Our target is a DUF4440 domain-containing protein from Enterobacteriaceae, possibly just one domain of the full protein. The site combines helices, strands and loops, with hydrophobic side chains lying close to charged ones.

Here is the target: MTRELLALLMHNEQKLHHRETRSQRSSLEKLLHQDFFEIGRSGQRYDREHVISALIVETSGQEIHSSDFALSVLDDTCVLLTYRSYTVDQQGGIGRQTLRTSLWVKSTNEPTDWQMRFHQGTPQMPETTNTSDRDFS

And here is the starting binder, a 119-residue nanobody: QVQLQESGGGLVQPGGSLRLSCAASGFTFSDYAMSWVRQAPGEGREWVSTISGDGDRTYYADSVKGRFTIARDNVKNTLYLLMDSLKSDDTAVYYCARGVDILGLDAYWGQGTQVTVSS

This is the structural model for those sequences.
Amino acid sequence: MTRELLALLMHNEQKLHHRETRSQRSSLEKLLHQDFFEIGRSGQRYDREHVISALIVETSGQEIHSSDFALSVLDDTCVLLTYRSYTVDQQGGIGRQTLRTSLWVKSTNEPTDWQMRFHQGTPQMPETTNTSDRDFS
Amino acid sequence: QVQLQESGGGLVQPGGSLRLSCAASGFTFSDYAMSWVRQAPGEGREWVSTISGDGDRTYYADSVKGRFTIARDNVKNTLYLLMDSLKSDDTAVYYCARGVDILGLDAYWGQGTQVTVSS
Repeated sequence: MTRELLALLMHNEQKLHHRETRSQRSSLEKLLHQDFFEIGRSGQRYDREHVISALIVETSGQEIHSSDFALSVLDDTCVLLTYRSYTVDQQGGIGRQTLRTSLWVKSTNEPTDWQMRFHQGTPQMPETTNTSDRDFS
Repeated sequence: QVQLQESGGGLVQPGGSLRLSCAASGFTFSDYAMSWVRQAPGEGREWVSTISGDGDRTYYADSVKGRFTIARDNVKNTLYLLMDSLKSDDTAVYYCARGVDILGLDAYWGQGTQVTVSS
């Protein structure tokens, strides 16, 4: 049960990282709850239409990788999914490491389907901390 | 390395117009969607507009629709924002961005250019 739900929600989360899904408004509308919102790595809030509109114009081929998925069941209609994401450049360099949180809720229209209600990305700070490092402002 | 440099900001009266520019280097400009984002004093960053890599698709925040026009020149590697009918609420630092910082996407930001709309 929980392992199967984790696999399903991992899959749905990773579909949102894939350009093929992101380029199709109907696919995004199926996965994002009507009241969806996100707080991005910048600290900025983005509502559902802003997120959809921005994603469908994105043409970047940059790959997004994810790992360390953990599922917390809050109740039978609401779960918290956490994971780490990063990018890999053409030279194999790792960048943009981000801790991510998603709230998934059961769809009211299709009870076996889940929709993302909330997402937040938090930049993972470098392990080295010195006076030359700056907080984002 | 990716570099984005905004210019063209300044002081303008309500109802006036400005054109912002963003010079891009360090990547194949035409391969990437580009955005304008602004930050008013004491507030978070607000998405303004996005244009696809080929320039064929454009999207605008409701607050600027009909007044602002995003454009790009893929020969000169330059992004533009034509701002008409400016209001005091448009006062902000305007940033050029490659990509978006949404759902795991990577965004690169310029240093910003100040636009001040006051009488």

None of these binders has been made or tested; structures and outcomes alike are computed. Numbering runs sequentially along each chain, without an antibody scheme. Each step mutates the best design so far, which we call the reference.

## Step 1: L105->D

We begin in the binder's CDR3 with L105->D. The leucine rests against target R22, L55 and E58, and its backbone hydrogen-bonds to target R96. The predicted verdict is neutral for binding, so the reference stays. The aspartate only grazes R96, but binder framework residues R45 and W47 gain contacts with target Q44 and E49, which may compensate.

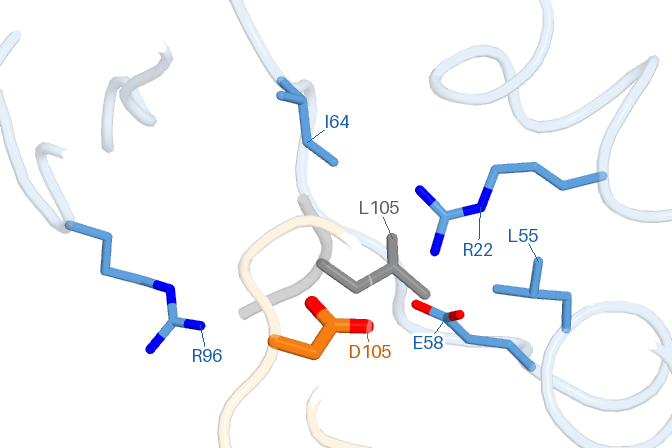
L105->D, with the old side chain gray, the new one orange, and target R22, L55, E58, I64 and R96 blue. The close-ups each come from a single predicted structure, whose polar contacts are dashed; the text goes by what most predictions agree on, which may be fewer bonds.

## Step 2: Y32->F and D101->N

In CDR1, binder Y32 touches target S60. In CDR3, D101 lies against target G40 and R41 and hydrogen-bonds to the backbone of R41 and S42. With Y32->F and D101->N, predicted affinity goes down, and we keep neither. No reliable pose emerges. Losing the charge at 101 may matter, but we cannot separate the mutations.

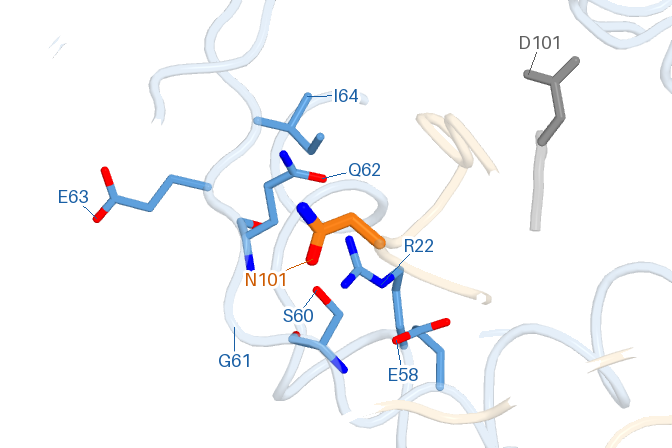
The D101->N variant laid onto the earlier pose, with target R22, E58, S60 and Q62.

## Step 3: D101->Y

Now D101->Y alone replaces the aspartate that holds the target's R41 and S42 backbone. Computed against the reference, the outcome is negative for binding, and the aspartate stays. The variant cannot be placed with confidence, but a small carboxylate plausibly suits those backbone amides better than a bulky ring.

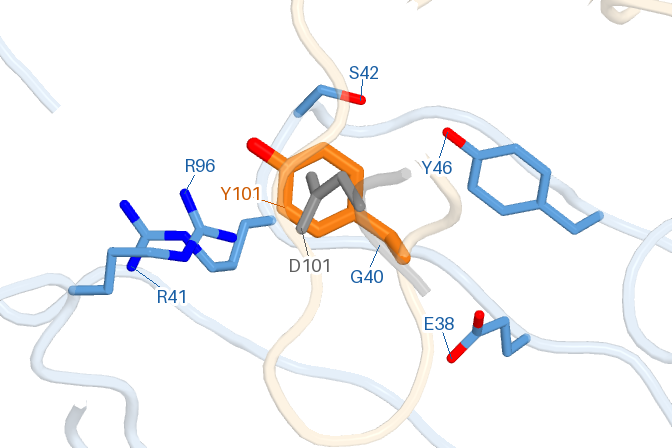
D101->Y beside target G40, R41, S42 and Y46.

## Step 4: D101->V and I102->N

Next to the loop-binding D101, binder I102 nestles among target E38, Y46, V51 and L55. Once D101->V and I102->N are introduced, the modelled interaction weakens, and both are dropped. The new contacts are uncertain. One mutation removes hydrogen-bond acceptors and the other brings a polar group to a largely hydrophobic patch, so either could be responsible.

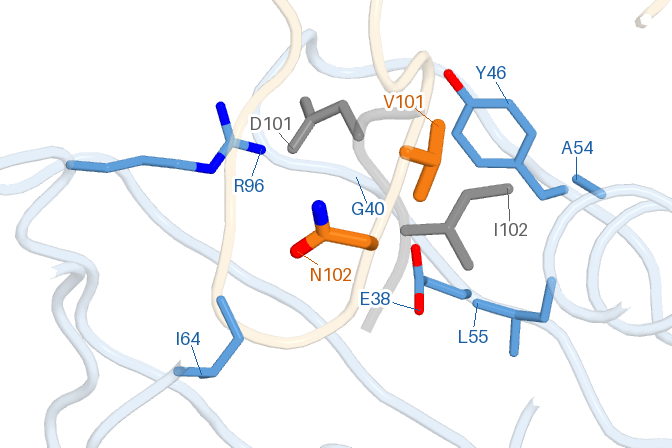
D101->V and I102->N laid onto the earlier pose, near target E38, G40, Y46 and L55.

## Step 5: L103->Y and D106->L

Consider L103->Y with D106->L, both in CDR3. Binder L103 contacts target E38, M116 and H119, while D106 touches target Q62 and forms a salt bridge with R96. Relative to the reference, expected affinity is lowered, so we leave both behind. Without a dependable pose, we can only suspect crowding by the tyrosine, the lost salt bridge, or both.

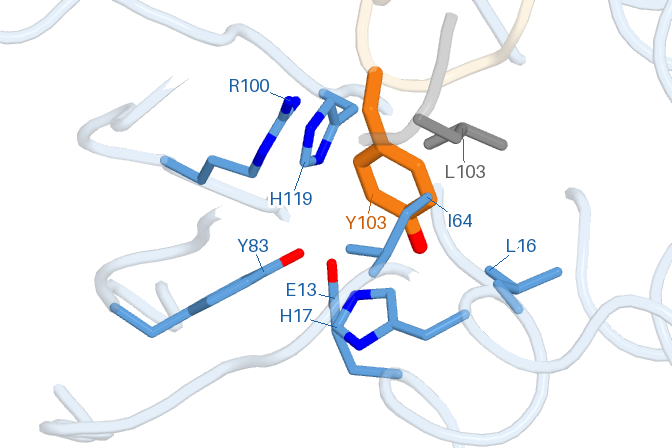
L103->Y with target L16, H17, R100 and H119.

## Step 6: I102->V

I102->V trims one carbon from the binder side chain facing target E38, Y46, V51 and L55. The prediction marks it as affinity-enhancing, and this becomes the reference. Valine keeps those partners and adds target A54, while binder V100 and L103 gain contacts with target E58 and V51, respectively. The smaller hydrophobe may let the loop settle more snugly.

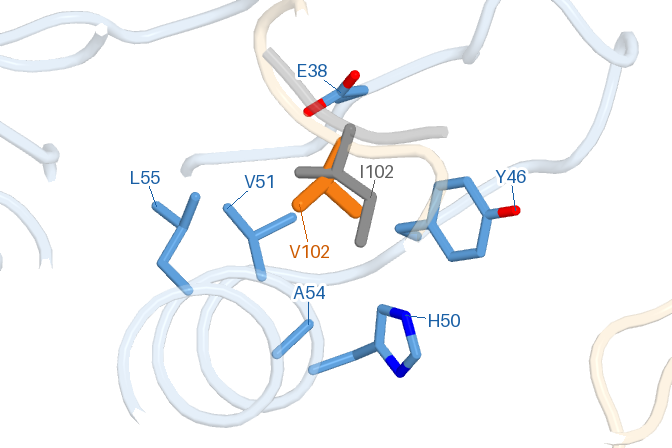
I102->V among target E38, Y46, V51, A54 and L55.

## Step 7: A33->Y and L105->F

A33->Y and L105->F add two aromatic rings. Binder A33, in CDR1, sits against target V57 and E58, and L105 against target R22, L55, E58 and I64. The computed verdict is destabilizing for binding, and the reference stands. There is no trustworthy pose to inspect, though either ring could be too large for its space.

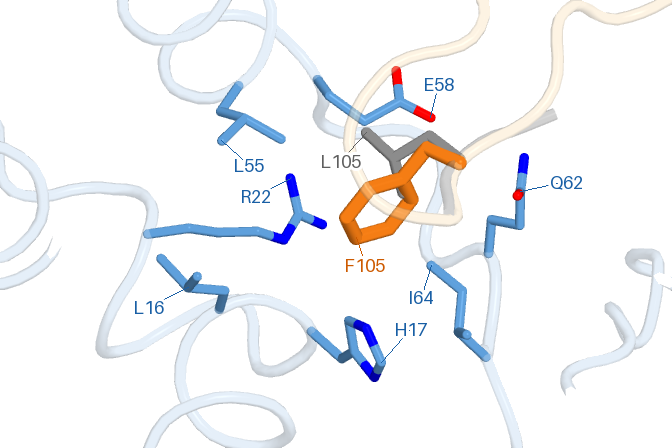
L105->F near target R22, L55, E58 and I64.

## Step 8: D31->L and A33->I

In CDR1, binder D31 just brushes target E58, T59 and S60, while A33 meets target V57 and E58. With D31->L and A33->I, predicted affinity is about flat, and neither is carried forward. L31 makes a backbone hydrogen bond to target T59, and I33 contacts target A54 and V57. However, binder V102 loses A54 and V100 loses E58, so gains and losses may cancel.

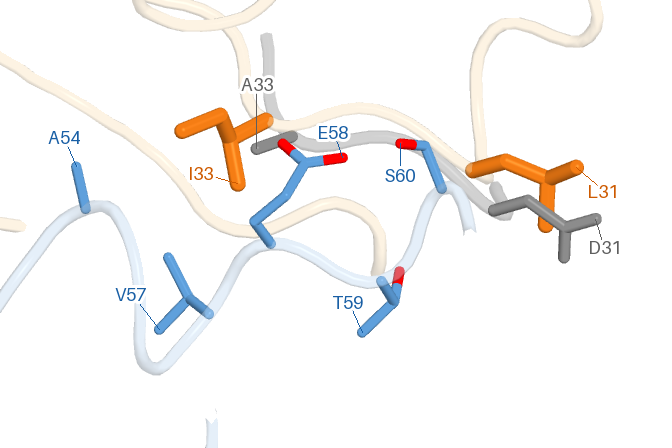
D31->L and A33->I alongside target A54, V57, E58, T59 and S60.

## Step 9: R57->G

In CDR2, R57->G removes a binder side chain that leans on target I56 and V57. Computed against the reference, binding is essentially unchanged, and we keep the reference. Glycine makes no lasting target contact, while binder A33 gains a backbone hydrogen bond to target E58. The arginine apparently brings little net benefit.

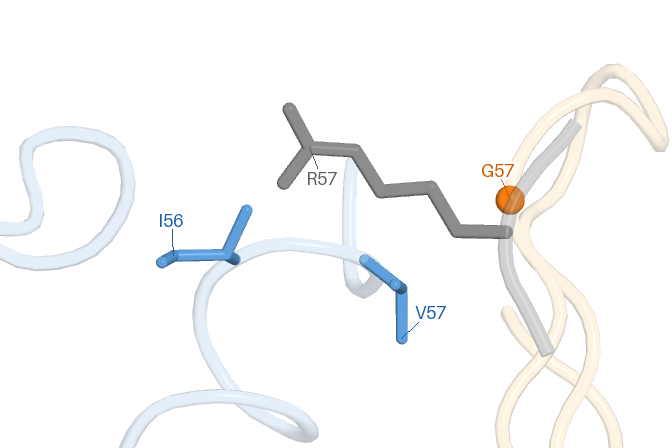
Binder R57->G opposite target I56 and V57.

## Step 10: R57->V

Take the same arginine, still lying on target I56 and V57. Once R57->V is introduced, the predicted interaction strengthens, giving a new reference that also carries I102->V. The binder's new valine meets the target's own V57, and binder Y59 gains a hydrogen bond to the backbone of target A54. A short, branched hydrophobe may supply packing that glycine lacks, without arginine's flexibility.

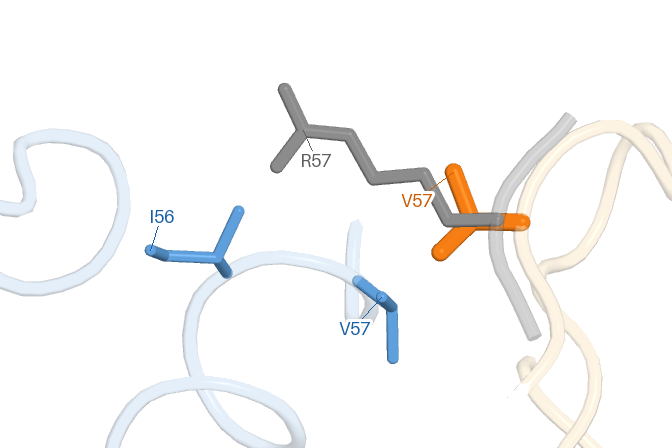
Binder R57->V opposite target I56 and V57.

## Step 11: A33->G and D101->E

Consider A33->G with D101->E. Binder A33 contacts target V57 and E58, while D101 now hydrogen-bonds to target S42 and Y46 as well as the R41 and S42 backbone. Modelled affinity is lowered, and the pair is set aside. The pose shifts, G33 hardly reaches the target, and binder Y59 loses its bond to target A54. E101 retains the aspartate's hydrogen bonds, which casts suspicion on the glycine without isolating it.

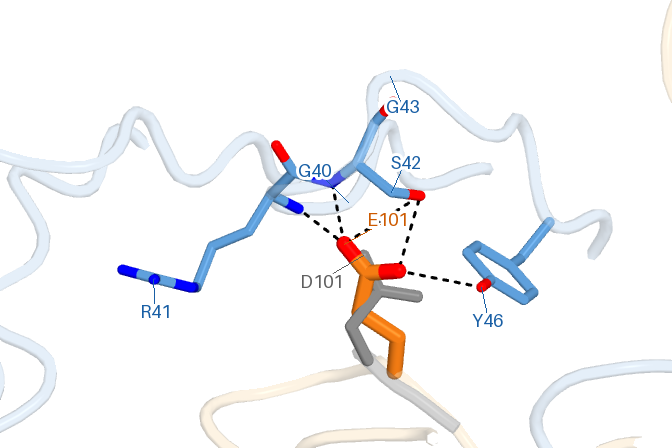
D101->E beside target G40, R41, S42, G43 and Y46.

## Step 12: V57->A

V57->A shortens the binder valine that rests on target V57. The prediction labels it affinity-reducing, so valine stays. Alanine scarcely reaches its partner, and the bond from binder Y59 to target A54 disappears. This suggests that valine's branches provide useful contact and help position its neighbour.

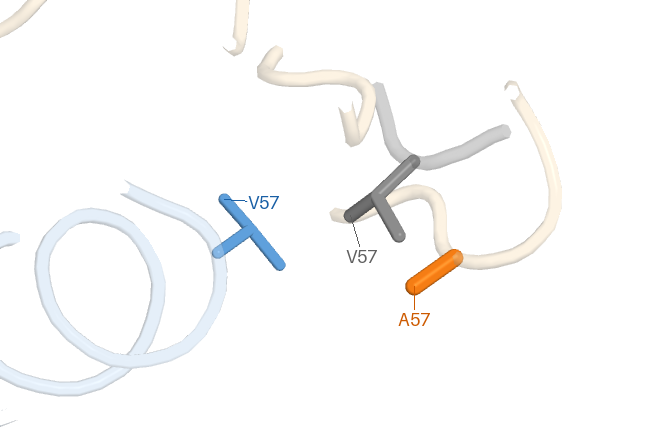
Binder V57->A facing target V57.

## Step 13: D106->Y

D106->Y replaces a binder aspartate that now forms salt bridges with target R41 and R96. The predicted verdict is roughly neutral, and the aspartate remains. Tyrosine spreads over target R41, I64, Y86, T87 and R96, with new hydrogen bonds including those to S85 and T98. That broader contact may only repay the lost salt bridges and binder D101's lost bonds to the target S42 and Y46 side chains.

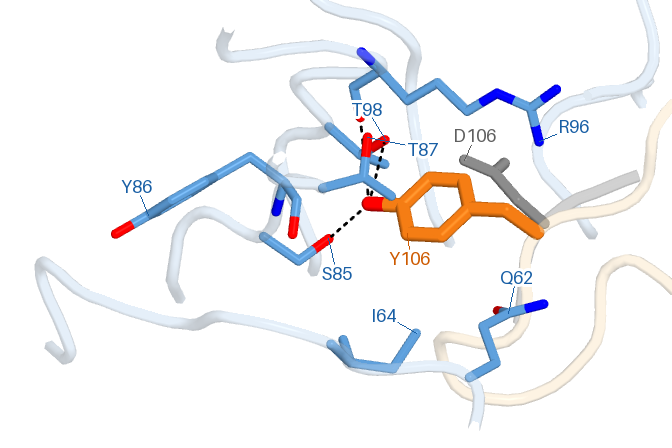
D106->Y among target I64, S85, Y86, T87, R96 and T98.

## Step 14: D101->M

D101->M removes the binder carboxylate bonded to target R41, S42 and Y46. Expected affinity goes down, and we discard the mutation. Methionine leaves that network and touches target S137 instead, probably because its largely nonpolar side chain cannot satisfy the clustered hydrogen-bond donors.

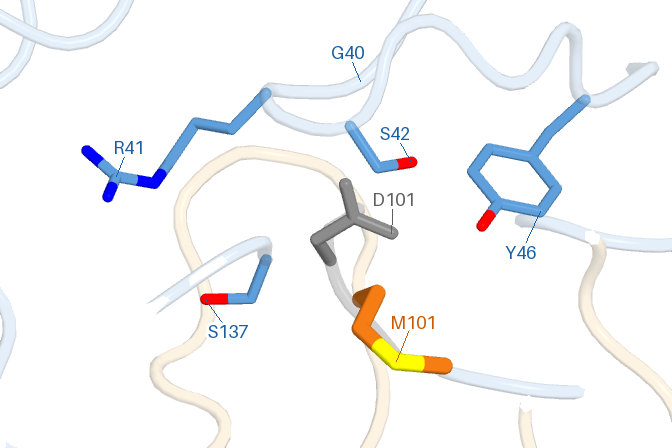
D101->M with target G40, R41, S42, Y46 and S137.

## Step 15: V100->F and D101->E

V100->F and D101->E change adjacent CDR3 residues. Binder V100 touches target Y46 and A54, and D101 holds target R41, S42 and Y46. Computed against the reference, the outcome is positive for binding, and both join the reference. F100 lies across target A54 and E58, while E101 preserves the hydrogen bonds and adds packing against S42. The larger side chains may fill the site better, but the credit belongs to the pair.

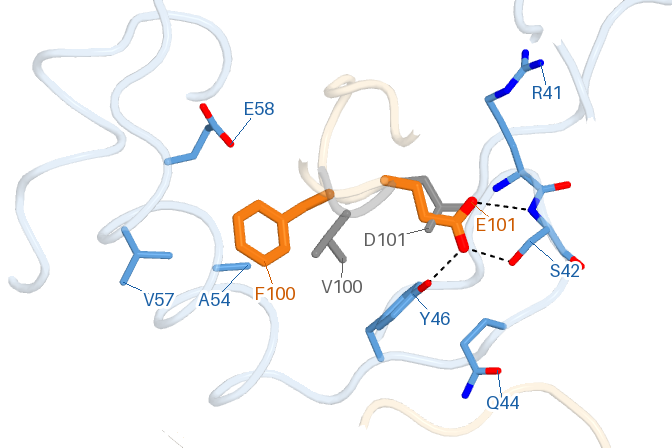
V100->F and D101->E with target R41, S42, Y46, A54 and E58.

## Step 16: V57->R and A107->G

In this reference, binder V57 only skims target V57, and A107, in CDR3, makes a backbone hydrogen bond to target R96. Once V57->R and A107->G are introduced, the modelled interaction weakens sharply, and neither is kept. R57 finds no stable partner, and although G107 keeps its bond, binder F100 loses target E58 and L103 loses target F36. Undoing the earlier valine gain and loosening CDR3 could both contribute.

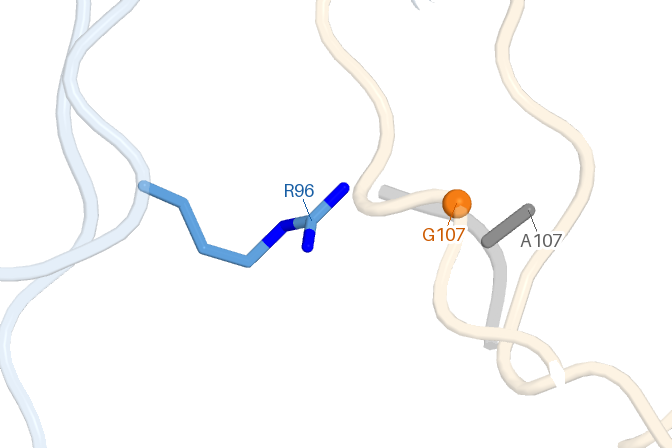
A107->G next to target R96.

## Step 17: D106->N

Consider D106->N, where the binder aspartate has a salt bridge to target R96 and a backbone hydrogen bond to target Q62. Predicted affinity is lowered, so the reference holds. Asparagine keeps the backbone bond and still touches R96, but the salt bridge is gone. Unlike tyrosine, it seems to offer no extra surface in exchange for the charge.

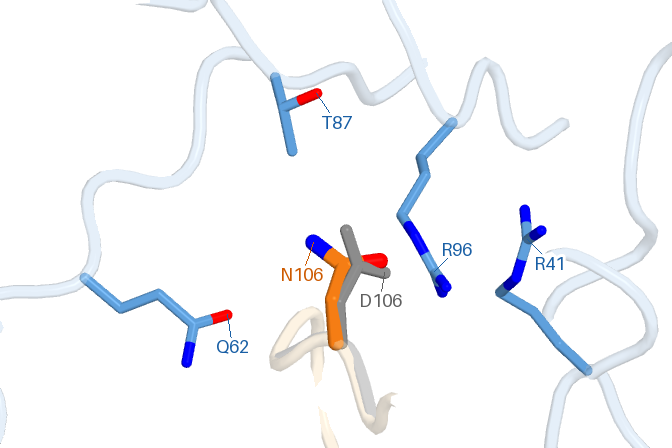
D106->N among target R41, Q62, T87 and R96.

## Step 18: F100->Y

F100->Y adds a hydroxyl to the binder ring lying on target A54 and E58. The prediction marks it as strongly affinity-reducing, and phenylalanine stays. Tyrosine leaves E58 and contacts target Y46, H50 and A54. Burying a hydroxyl without a hydrogen-bond partner may be costly, though the contacts alone do not explain so large a drop.

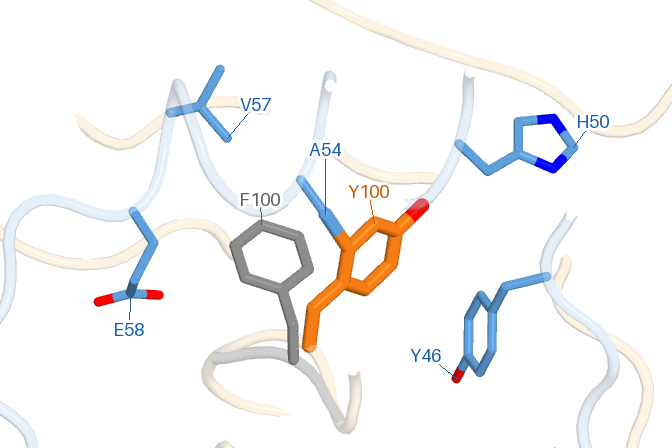
F100->Y with target Y46, H50, A54, V57 and E58.

## What this target wants

The best design overall comes from step 15 and carries R57->V, V100->F, D101->E and I102->V. It is predicted to bind far better than the starting nanobody, with moderate confidence in the modelled interface.

Here is its sequence: QVQLQESGGGLVQPGGSLRLSCAASGFTFSDYAMSWVRQAPGEGREWVSTISGDGDVTYYADSVKGRFTIARDNVKNTLYLLMDSLKSDDTAVYYCARGFEVLGLDAYWGQGTQVTVSS

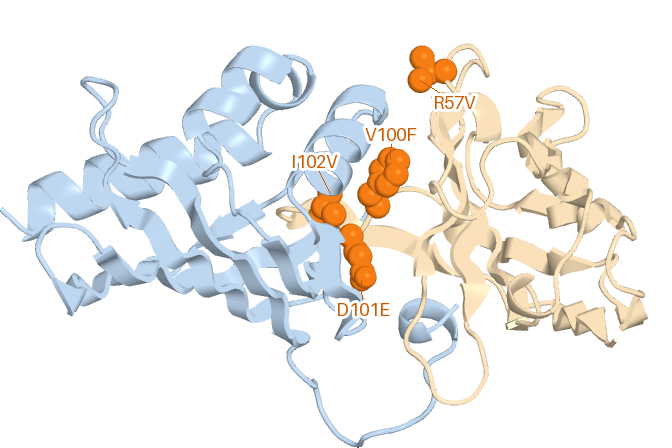
The whole final complex, with the target pale blue, the binder pale orange, and side chains that differ from the start as orange spheres.

The predictions favor an interface carried mainly by the binder's CDR3. Position 101 calls for a carboxylate, to bond with the target's R41 and S42 backbone and its S42 and Y46 side chains. Hydrophobes flank it: phenylalanine at 100, favored together with glutamate at 101, and a compact valine at 102 against target Y46, V51 and L55. Binder L103 reaches the patch around target L16, F36 and M116. At 106, aspartate pairs with target R96, though tyrosine's broader contact does about as well. In CDR2, the favored residue at binder position 57 is valine.

The same predictions argue against uncharged residues at 101, tyrosine at 100, alanine or arginine in place of valine at 57, and removing the charge at 106 without adding contact. Rings at 33, 103 and 105 and glycines at 33 and 107 also deserve caution, although each appears only alongside another mutation.